The difficulty at this site was its mixture of surfaces. Our target was a four helix bundle protein from bacteria, and the patch in question lay across its helices. A greasy strip of Leu18, Phe19, Val100, Leu101 and Ile108 was hemmed in by charge: Glu6, Glu15, Glu93, Glu97 and Asp104 on the acidic side of the ledger, Arg5, Lys8, Arg14, Lys22 and Lys107 on the basic side. A binder had to cover the grease without stranding polar groups, and had to meet each charge with something that suited it.

Target sequence: MKDFRELKCWQACRELQLFVVKKVVPLLPKEEKYRLVDQIVRAARSTTANIAEGYGRYHYLDNAKFCSNSRGSSYEVLDRLQAARDEELISEETFKEGEVLVWDAVKITNGYMNYLKKAKDPNA

The binder was a nanobody, a single antibody domain that reaches its target mainly through three loops, CDR1, CDR2 and CDR3.

Starting nanobody sequence: QVQLQESGGGLVQAGGSLRLSCAASGNTIDYYTMGWYRQAPGKEREFVAAIFLLGNTLYADSVKGRFTISRDNAKNTVYLQMNSLKPEDTAVYYCASAAGQYWGQGTQVTVSS

Residues are numbered sequentially along each chain, not by an antibody scheme. Everything here was computed, not measured: both the structures of the complex and the verdicts on binding came from predictions.

In the starting model, the binder's CDR2 did most of the greasy work. Phe52 lay against the target's Glu97, Val100 and Leu101, Leu54 against Asp104, Lys107 and Ile108, and Leu53 against Ala12. In CDR1, Tyr31 touched Gln11 and Tyr32 touched Glu15. In CDR3, little Ala99 met Leu18. Each round tried one mutation on the best design so far.

## Round 1: position 32, CDR1

The mutation was proline in place of Tyr32. It scored about level with the starting design, which stayed the best design so far. Tyr32 had rested against the target's Glu15, and Pro32 still did. Around it, the binder's Thr33 and Tyr37 gained hydrogen bonds to Glu15 and Glu97, while Tyr31 lost Gln11, and the backbones of Leu53 and Ala98 lost their bonds to Asp104 and Lys23. Perhaps these gains and losses roughly cancelled.

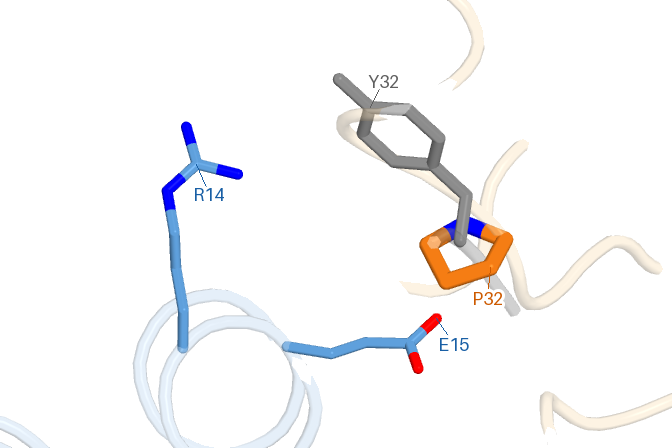
Proline in place of Tyr32, with the old side chain in gray, the new one in orange and the target's Arg14 and Glu15 in blue. The close-ups each come from a single predicted structure, whose polar contacts are dashed; the text follows the consensus of the predictions, so the two can differ.

## Round 2: position 53, CDR2

Next came isoleucine in place of Leu53. This variant was predicted to bind more weakly, so the starting design was kept. Leu53 had touched the target's Ala12 while its backbone bonded to Asp104. Ile53 kept Ala12 and added Glu15, but the backbone bond disappeared, as did Ala98's to Lys23. Those same two bonds had vanished in round 1 at no clear cost, so the contacts don't settle the matter.

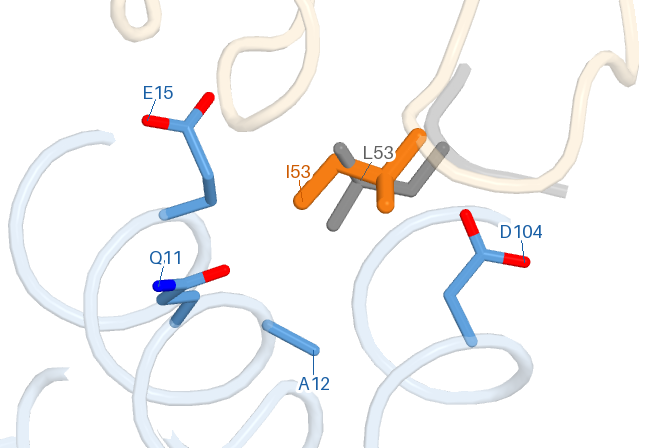
Isoleucine in place of Leu53, shown with the target's Gln11, Ala12, Glu15 and Asp104.

## Round 3: position 31, CDR1

Here the mutation was arginine in place of Tyr31. Predicted affinity increased, and this became the best design so far. Tyr31 had only rested on the target's Gln11. Arg31 kept that contact and formed a salt bridge with Glu6, while its neighbour Asp30 picked up another with Lys8. The likely reason is charge: a positive side chain now faced an acidic one that had lacked a partner in the binder.

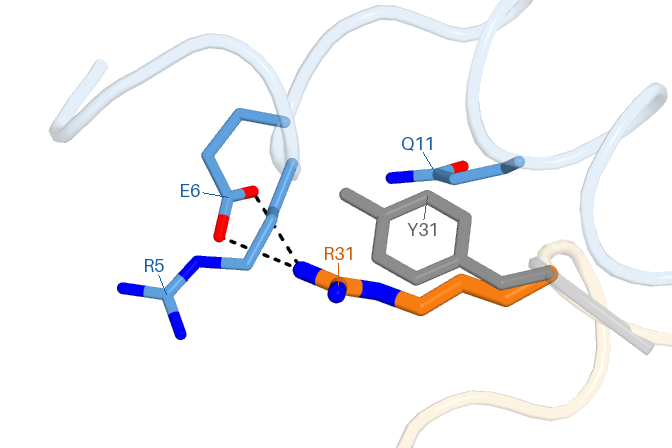
Arginine in place of Tyr31, shown with the target's Arg5, Glu6 and Gln11.

## Round 4: position 52, CDR2

Tyrosine in place of Phe52 was a modest change on paper, adding one hydroxyl to the ring. The variant scored below the best design so far, which was retained. Phe52 had covered the target's Glu97, Val100 and Leu101; Tyr52 held on to the last two but lost Glu97. The added polar group was probably a poor fit for such a greasy spot.

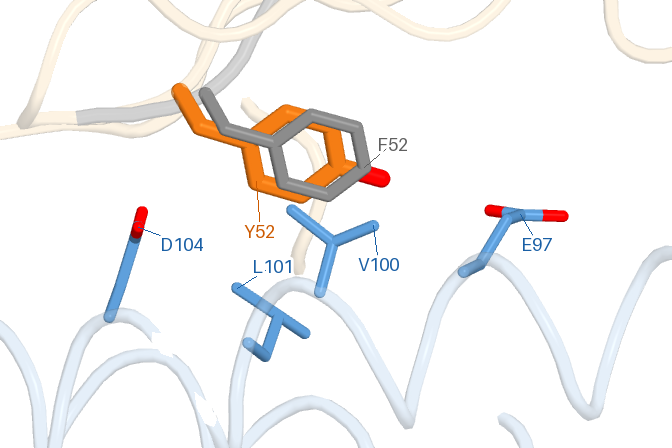
Tyrosine in place of Phe52, shown with the target's Glu97, Val100, Leu101 and Asp104.

## Round 5: position 52 again

This time it was leucine in place of Phe52, greasy still, but without the ring. Predicted affinity fell sharply, and the Arg31 design stayed in front. The model could not place this variant on the target with any confidence, so there were no new contacts to read. Judging by the side chain alone, leucine may have been too small to do the work of the aromatic ring against Val100 and Leu101.

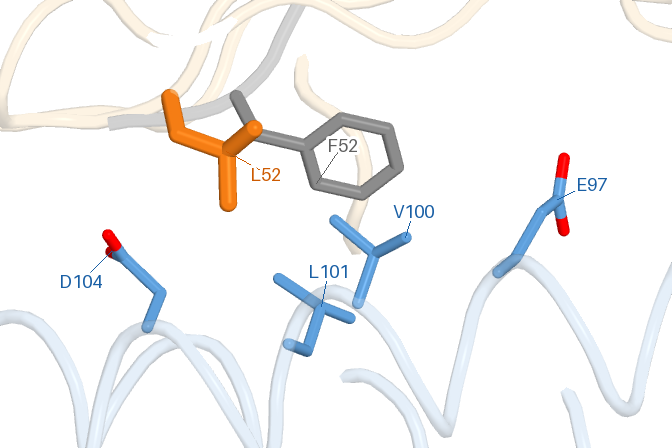
Leucine in place of Phe52, shown with the target's Glu97, Val100, Leu101 and Asp104.

## Round 6: position 31 again

We returned to CDR1 with phenylalanine in place of Arg31. The mutation was expected to reduce affinity, and Arg31 was kept. Phe31 still rested on the target's Gln11, but the salt bridge to Glu6 was gone, and so was Asp30's to Lys8. An uncharged ring has nothing to offer an acid like Glu6, which fits what round 3 had suggested about charge here.

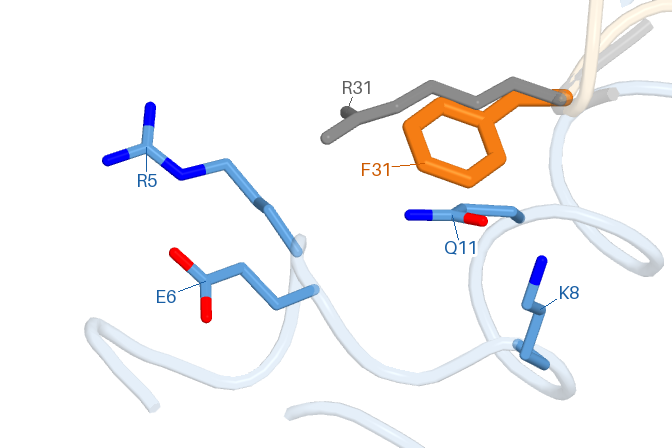
Phenylalanine in place of Arg31, shown with the target's Arg5, Glu6, Lys8 and Gln11.

## Round 7: position 52, a charged side chain

The mutation was aspartate in place of Phe52. It scored far below the best design so far, which did not change. Again there was no trustworthy placement of the complex, and so no contacts to compare. The chemistry offers a plausible reason: a small negative side chain gives nothing greasy to Val100 and Leu101, and it would sit in a neighbourhood that already holds the target's Glu97.

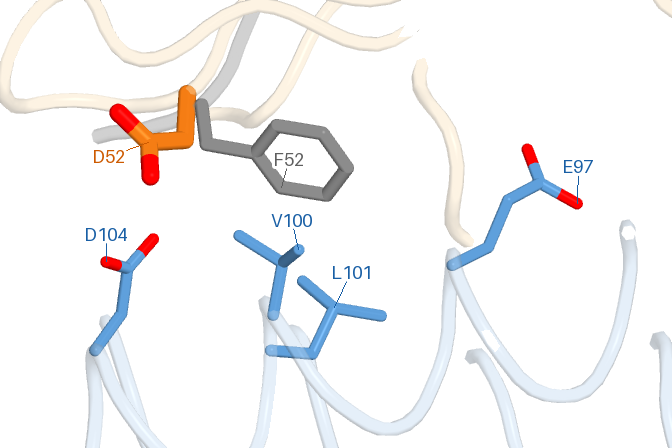
Aspartate in place of Phe52, laid onto the earlier design's pose, with the target's Glu97, Val100, Leu101 and Asp104.

## Round 8: position 99, CDR3

Attention moved to CDR3, with tyrosine in place of Ala99. This variant was predicted to bind more tightly and took over as the best design so far. Ala99 had touched only Leu18. Tyr99 reached Glu15, Leu18, Phe19, Glu97 and Leu101 on the target, and hydrogen-bonded to Glu97. Thr33 also gained a bond to Glu15, though Tyr32, Tyr37 and Leu58 each gave up a contact. A large ring with one polar group probably suited this mix of grease and acid.

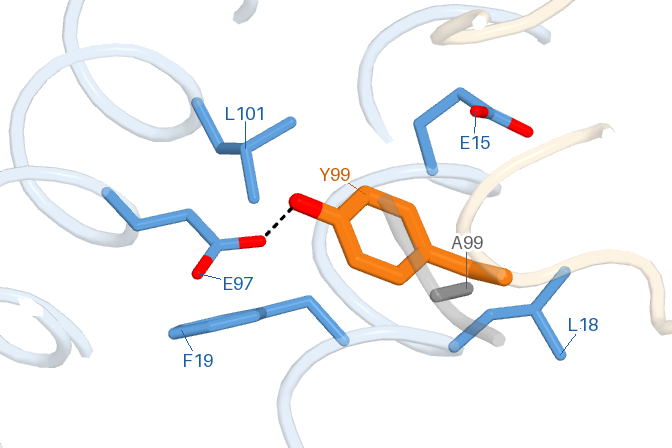
Tyrosine in place of Ala99, shown with the target's Glu15, Leu18, Phe19, Glu97 and Leu101.

## Round 9: position 54, CDR2

Valine in place of Leu54 trimmed a greasy side chain slightly. The predicted loss of affinity was large, and the Tyr99 design was kept. Val54 still met the target's Asp104 and Ile108 but no longer reached Lys107. Elsewhere, Arg31 lost its salt bridge with Glu6, while Asn56 gained a hydrogen bond to Asp104 and Leu58 a contact with Lys96. The shorter side chain may have left part of the site uncovered.

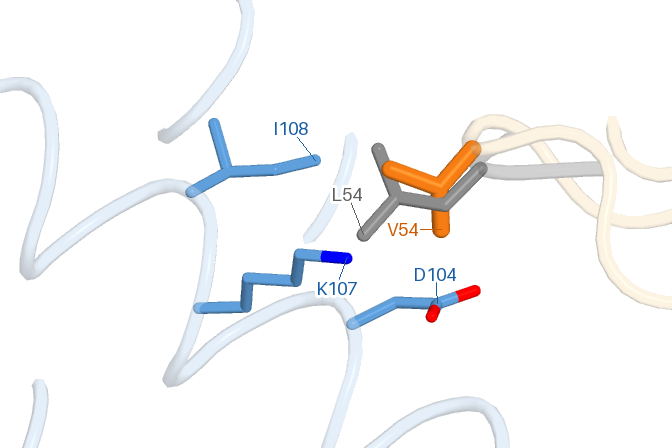
Valine in place of Leu54, shown with the target's Asp104, Lys107 and Ile108.

## Round 10: position 99 again

The mutation was histidine in place of Tyr99. It scored below the best design so far, so Tyr99 remained. On contacts alone, that is puzzling. His99 kept a hydrogen bond to the target's Glu97, added one to the backbone of Glu15, and still touched Leu18, Phe19 and Leu101. The contact count gives no explanation; possibly the smaller, more polar ring was less at home among those greasy residues.

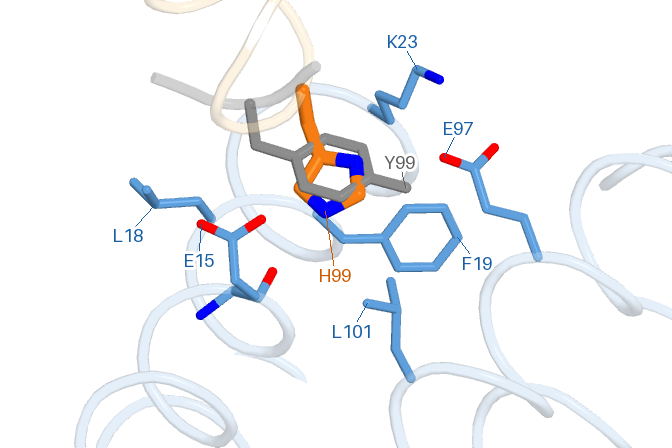
Histidine in place of Tyr99, shown with the target's Glu15, Leu18, Phe19, Lys23, Glu97 and Leu101.

## Round 11: position 53 again

Histidine went in once more, now in place of Leu53. Predicted affinity decreased heavily, and the best design so far stood. Leu53 had been resting on the target's Ala12. With His53, the model offered no placement firm enough to interpret. The probable trouble was the exchange of a greasy side chain for a polar one beside Ala12.

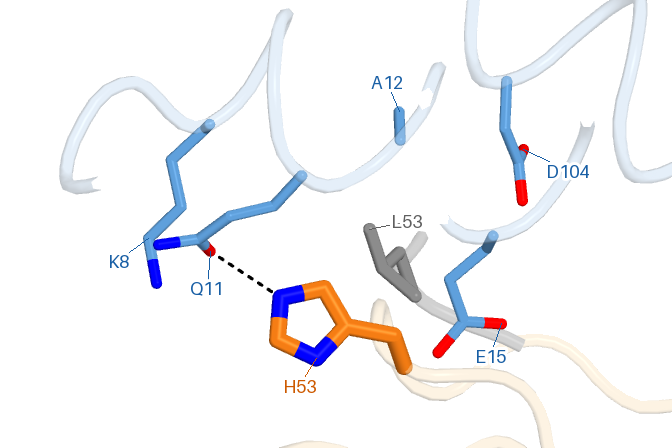
Histidine in place of Leu53, shown with the target's Lys8, Gln11, Ala12, Glu15 and Asp104.

## Round 12: position 99, without a ring

This round put methionine in place of Tyr99. The variant was predicted to bind more weakly, and Tyr99 was kept. Met99 stayed against the target's Leu18, Phe19 and Leu101 but lost Glu15 and Glu97, including the hydrogen bond to Glu97. Small contacts gained by Phe47 and Leu58 did not make up for it. Methionine is greasy and flexible, but it cannot replace tyrosine's hydroxyl, which likely mattered beside Glu97.

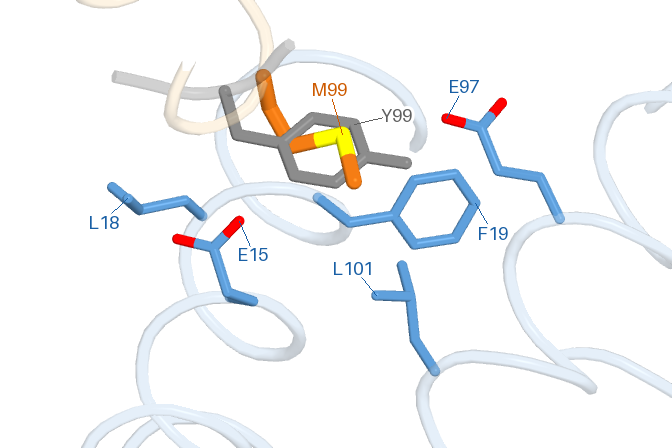
Methionine in place of Tyr99, shown with the target's Glu15, Leu18, Phe19, Glu97 and Leu101.

## Round 13: position 32, a positive charge

Back in CDR1, the mutation was arginine in place of Tyr32. It was expected to reduce affinity, and the best design so far was unchanged. Tyr32 by now only grazed the target's Arg14 and Glu15. Arg32 made a salt bridge with Glu15 but also came close to Arg14, a like charge. Meanwhile Asp30's salt bridge with Lys8 and Tyr99's bond to Glu97 were lost. The new attraction was probably offset by that repulsion and those losses.

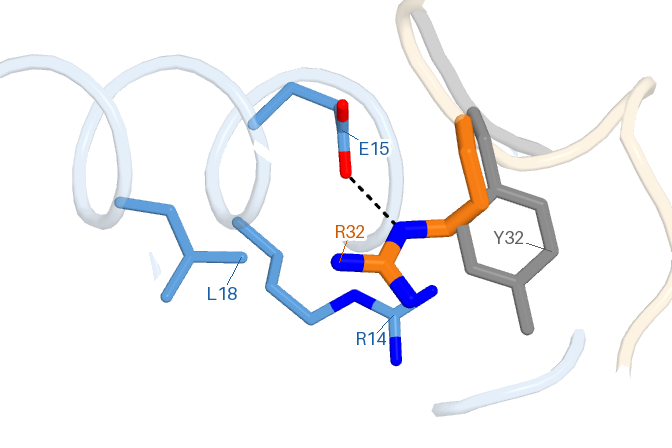
Arginine in place of Tyr32, shown with the target's Arg14, Glu15 and Leu18.

## Round 14: position 32, another positive charge

Lysine in place of Tyr32 followed. It too scored below the best design so far, which was retained. Lys32 had only a glancing contact with Glu15 and no salt bridge. Around it, Arg31 gave up Glu6 for a bond to Gln11 and a place near the like-charged Lys8, and the contacts of Asp30 with Lys8 and Tyr99 with Glu97 broke again. Extra positive charge here seems to have disturbed its neighbours' pairings.

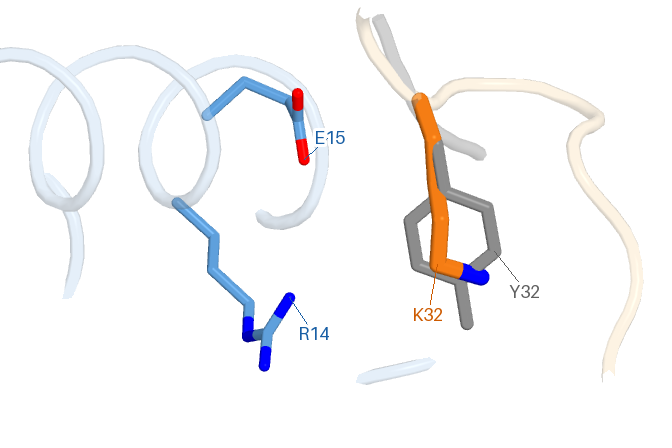
Lysine in place of Tyr32, shown with the target's Arg14 and Glu15.

## Round 15: position 58, CDR2

At the edge of CDR2, tyrosine took the place of Leu58. Predicted affinity decreased, so Leu58 stayed. Yet the list of contacts grew: Leu58 had touched only the target's Glu97, whereas Tyr58 met Glu93, Lys96 and Glu97 and hydrogen-bonded to the backbone of Glu93. Nothing in these contacts explains the lower score.

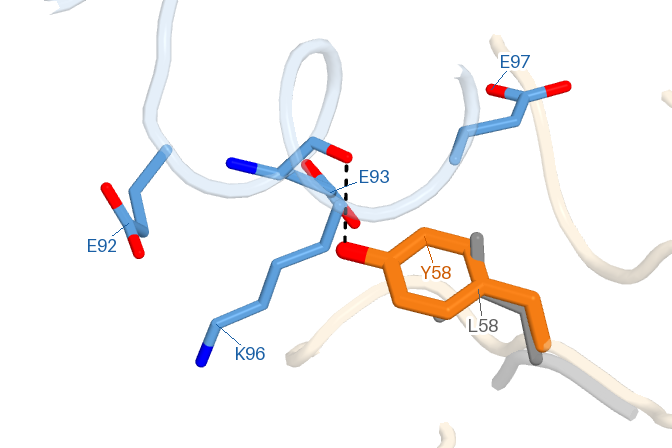
Tyrosine in place of Leu58, shown with the target's Glu92, Glu93, Lys96 and Glu97.

## Round 16: position 54 again

The mutation was isoleucine in place of Leu54, the same atoms branched differently. This variant was predicted to bind more weakly, and Leu54 was kept. Ile54 touched the same three target residues, Asp104, Lys107 and Ile108, and Asn56 even gained a hydrogen bond to Asp104. Since size and greasiness were matched, the side chain's shape may be what counted, though the contacts themselves don't show it.

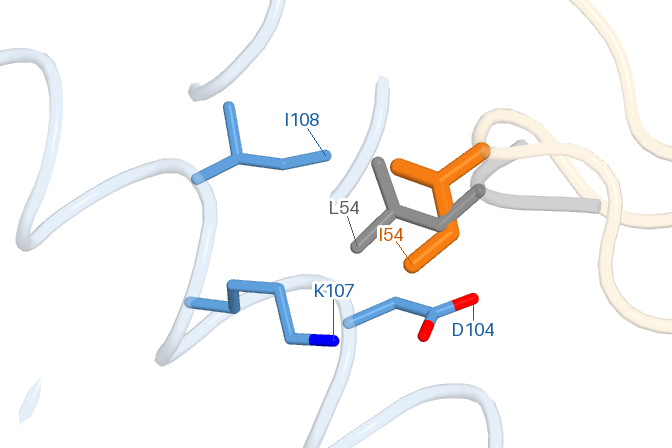
Isoleucine in place of Leu54, shown with the target's Asp104, Lys107 and Ile108.

## Round 17: position 32, a negative charge

Last came glutamate in place of Tyr32. It scored far below the best design so far, which therefore held its place. Glu32 formed a salt bridge with the target's Arg14 but sat close to Glu15, acid beside acid. Asp30 lost Lys8, and Phe52 lost its contact with Glu97. Repulsion from Glu15 probably contributed to the fall.

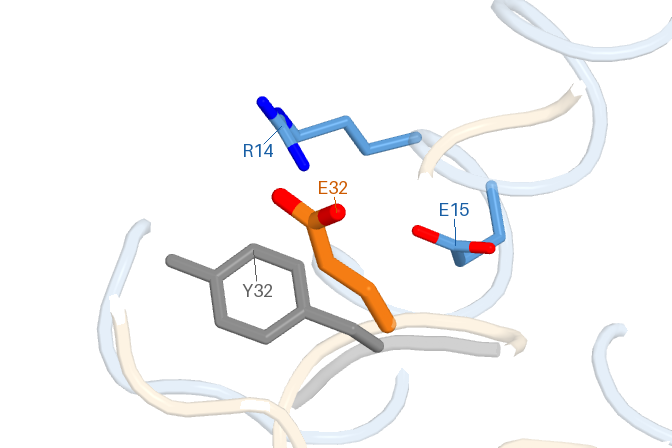
Glutamate in place of Tyr32, shown with the target's Arg14 and Glu15.

## Where the rounds ended

The best design overall was the one from round 8, carrying two mutations: arginine in place of Tyr31 and tyrosine in place of Ala99. It scored far above the starting nanobody, and its interface was predicted with confidence.

Final nanobody sequence: QVQLQESGGGLVQAGGSLRLSCAASGNTIDRYTMGWYRQAPGKEREFVAAIFLLGNTLYADSVKGRFTISRDNAKNTVYLQMNSLKPEDTAVYYCASAYGQYWGQGTQVTVSS

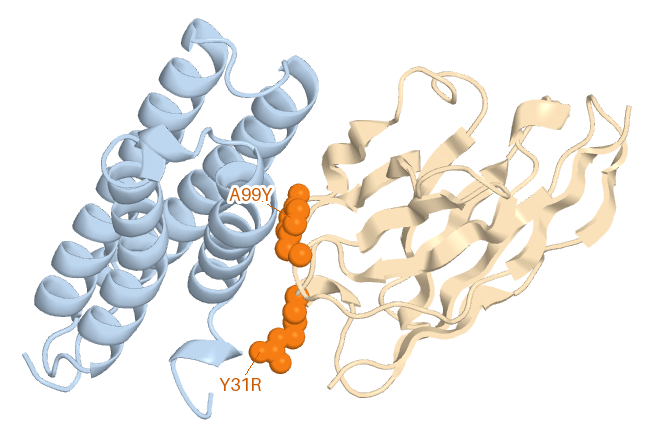
The whole final complex, with the target in pale blue, the binder in pale orange, and the changed side chains, Arg31 and Tyr99, as orange spheres.

## What this target wants from a binder

The predictions favor a greasy core from CDR2. Position 52 wants phenylalanine, facing Val100 and Leu101: tyrosine was a step down, and leucine and aspartate were far worse. Position 54 wants leucine over Asp104, Lys107 and Ile108, since even valine and isoleucine cost predicted affinity. Position 53 also favors leucine by Ala12, and a polar histidine there is one to avoid.

Around that core, charge and polarity need matching. At position 31, arginine facing Glu6 outscored both tyrosine and phenylalanine. At position 99, a large aromatic ring with a hydroxyl suits the pocket between Leu18, Phe19, Leu101 and Glu97; alanine, histidine and methionine all scored lower.

Position 32 sits between Arg14 and Glu15, so a charge of either sign meets a like charge nearby. Arginine, lysine and glutamate all lost ground, glutamate the most. Proline was tolerated, but only in the starting design. Position 58 favors leucine over tyrosine, for reasons the contacts leave open.

One caution carries over to other targets: more contacts did not always mean a better prediction. His99 and Tyr58 both added hydrogen bonds and still scored lower. Whether any of these nanobodies truly binds remains a question for experiment.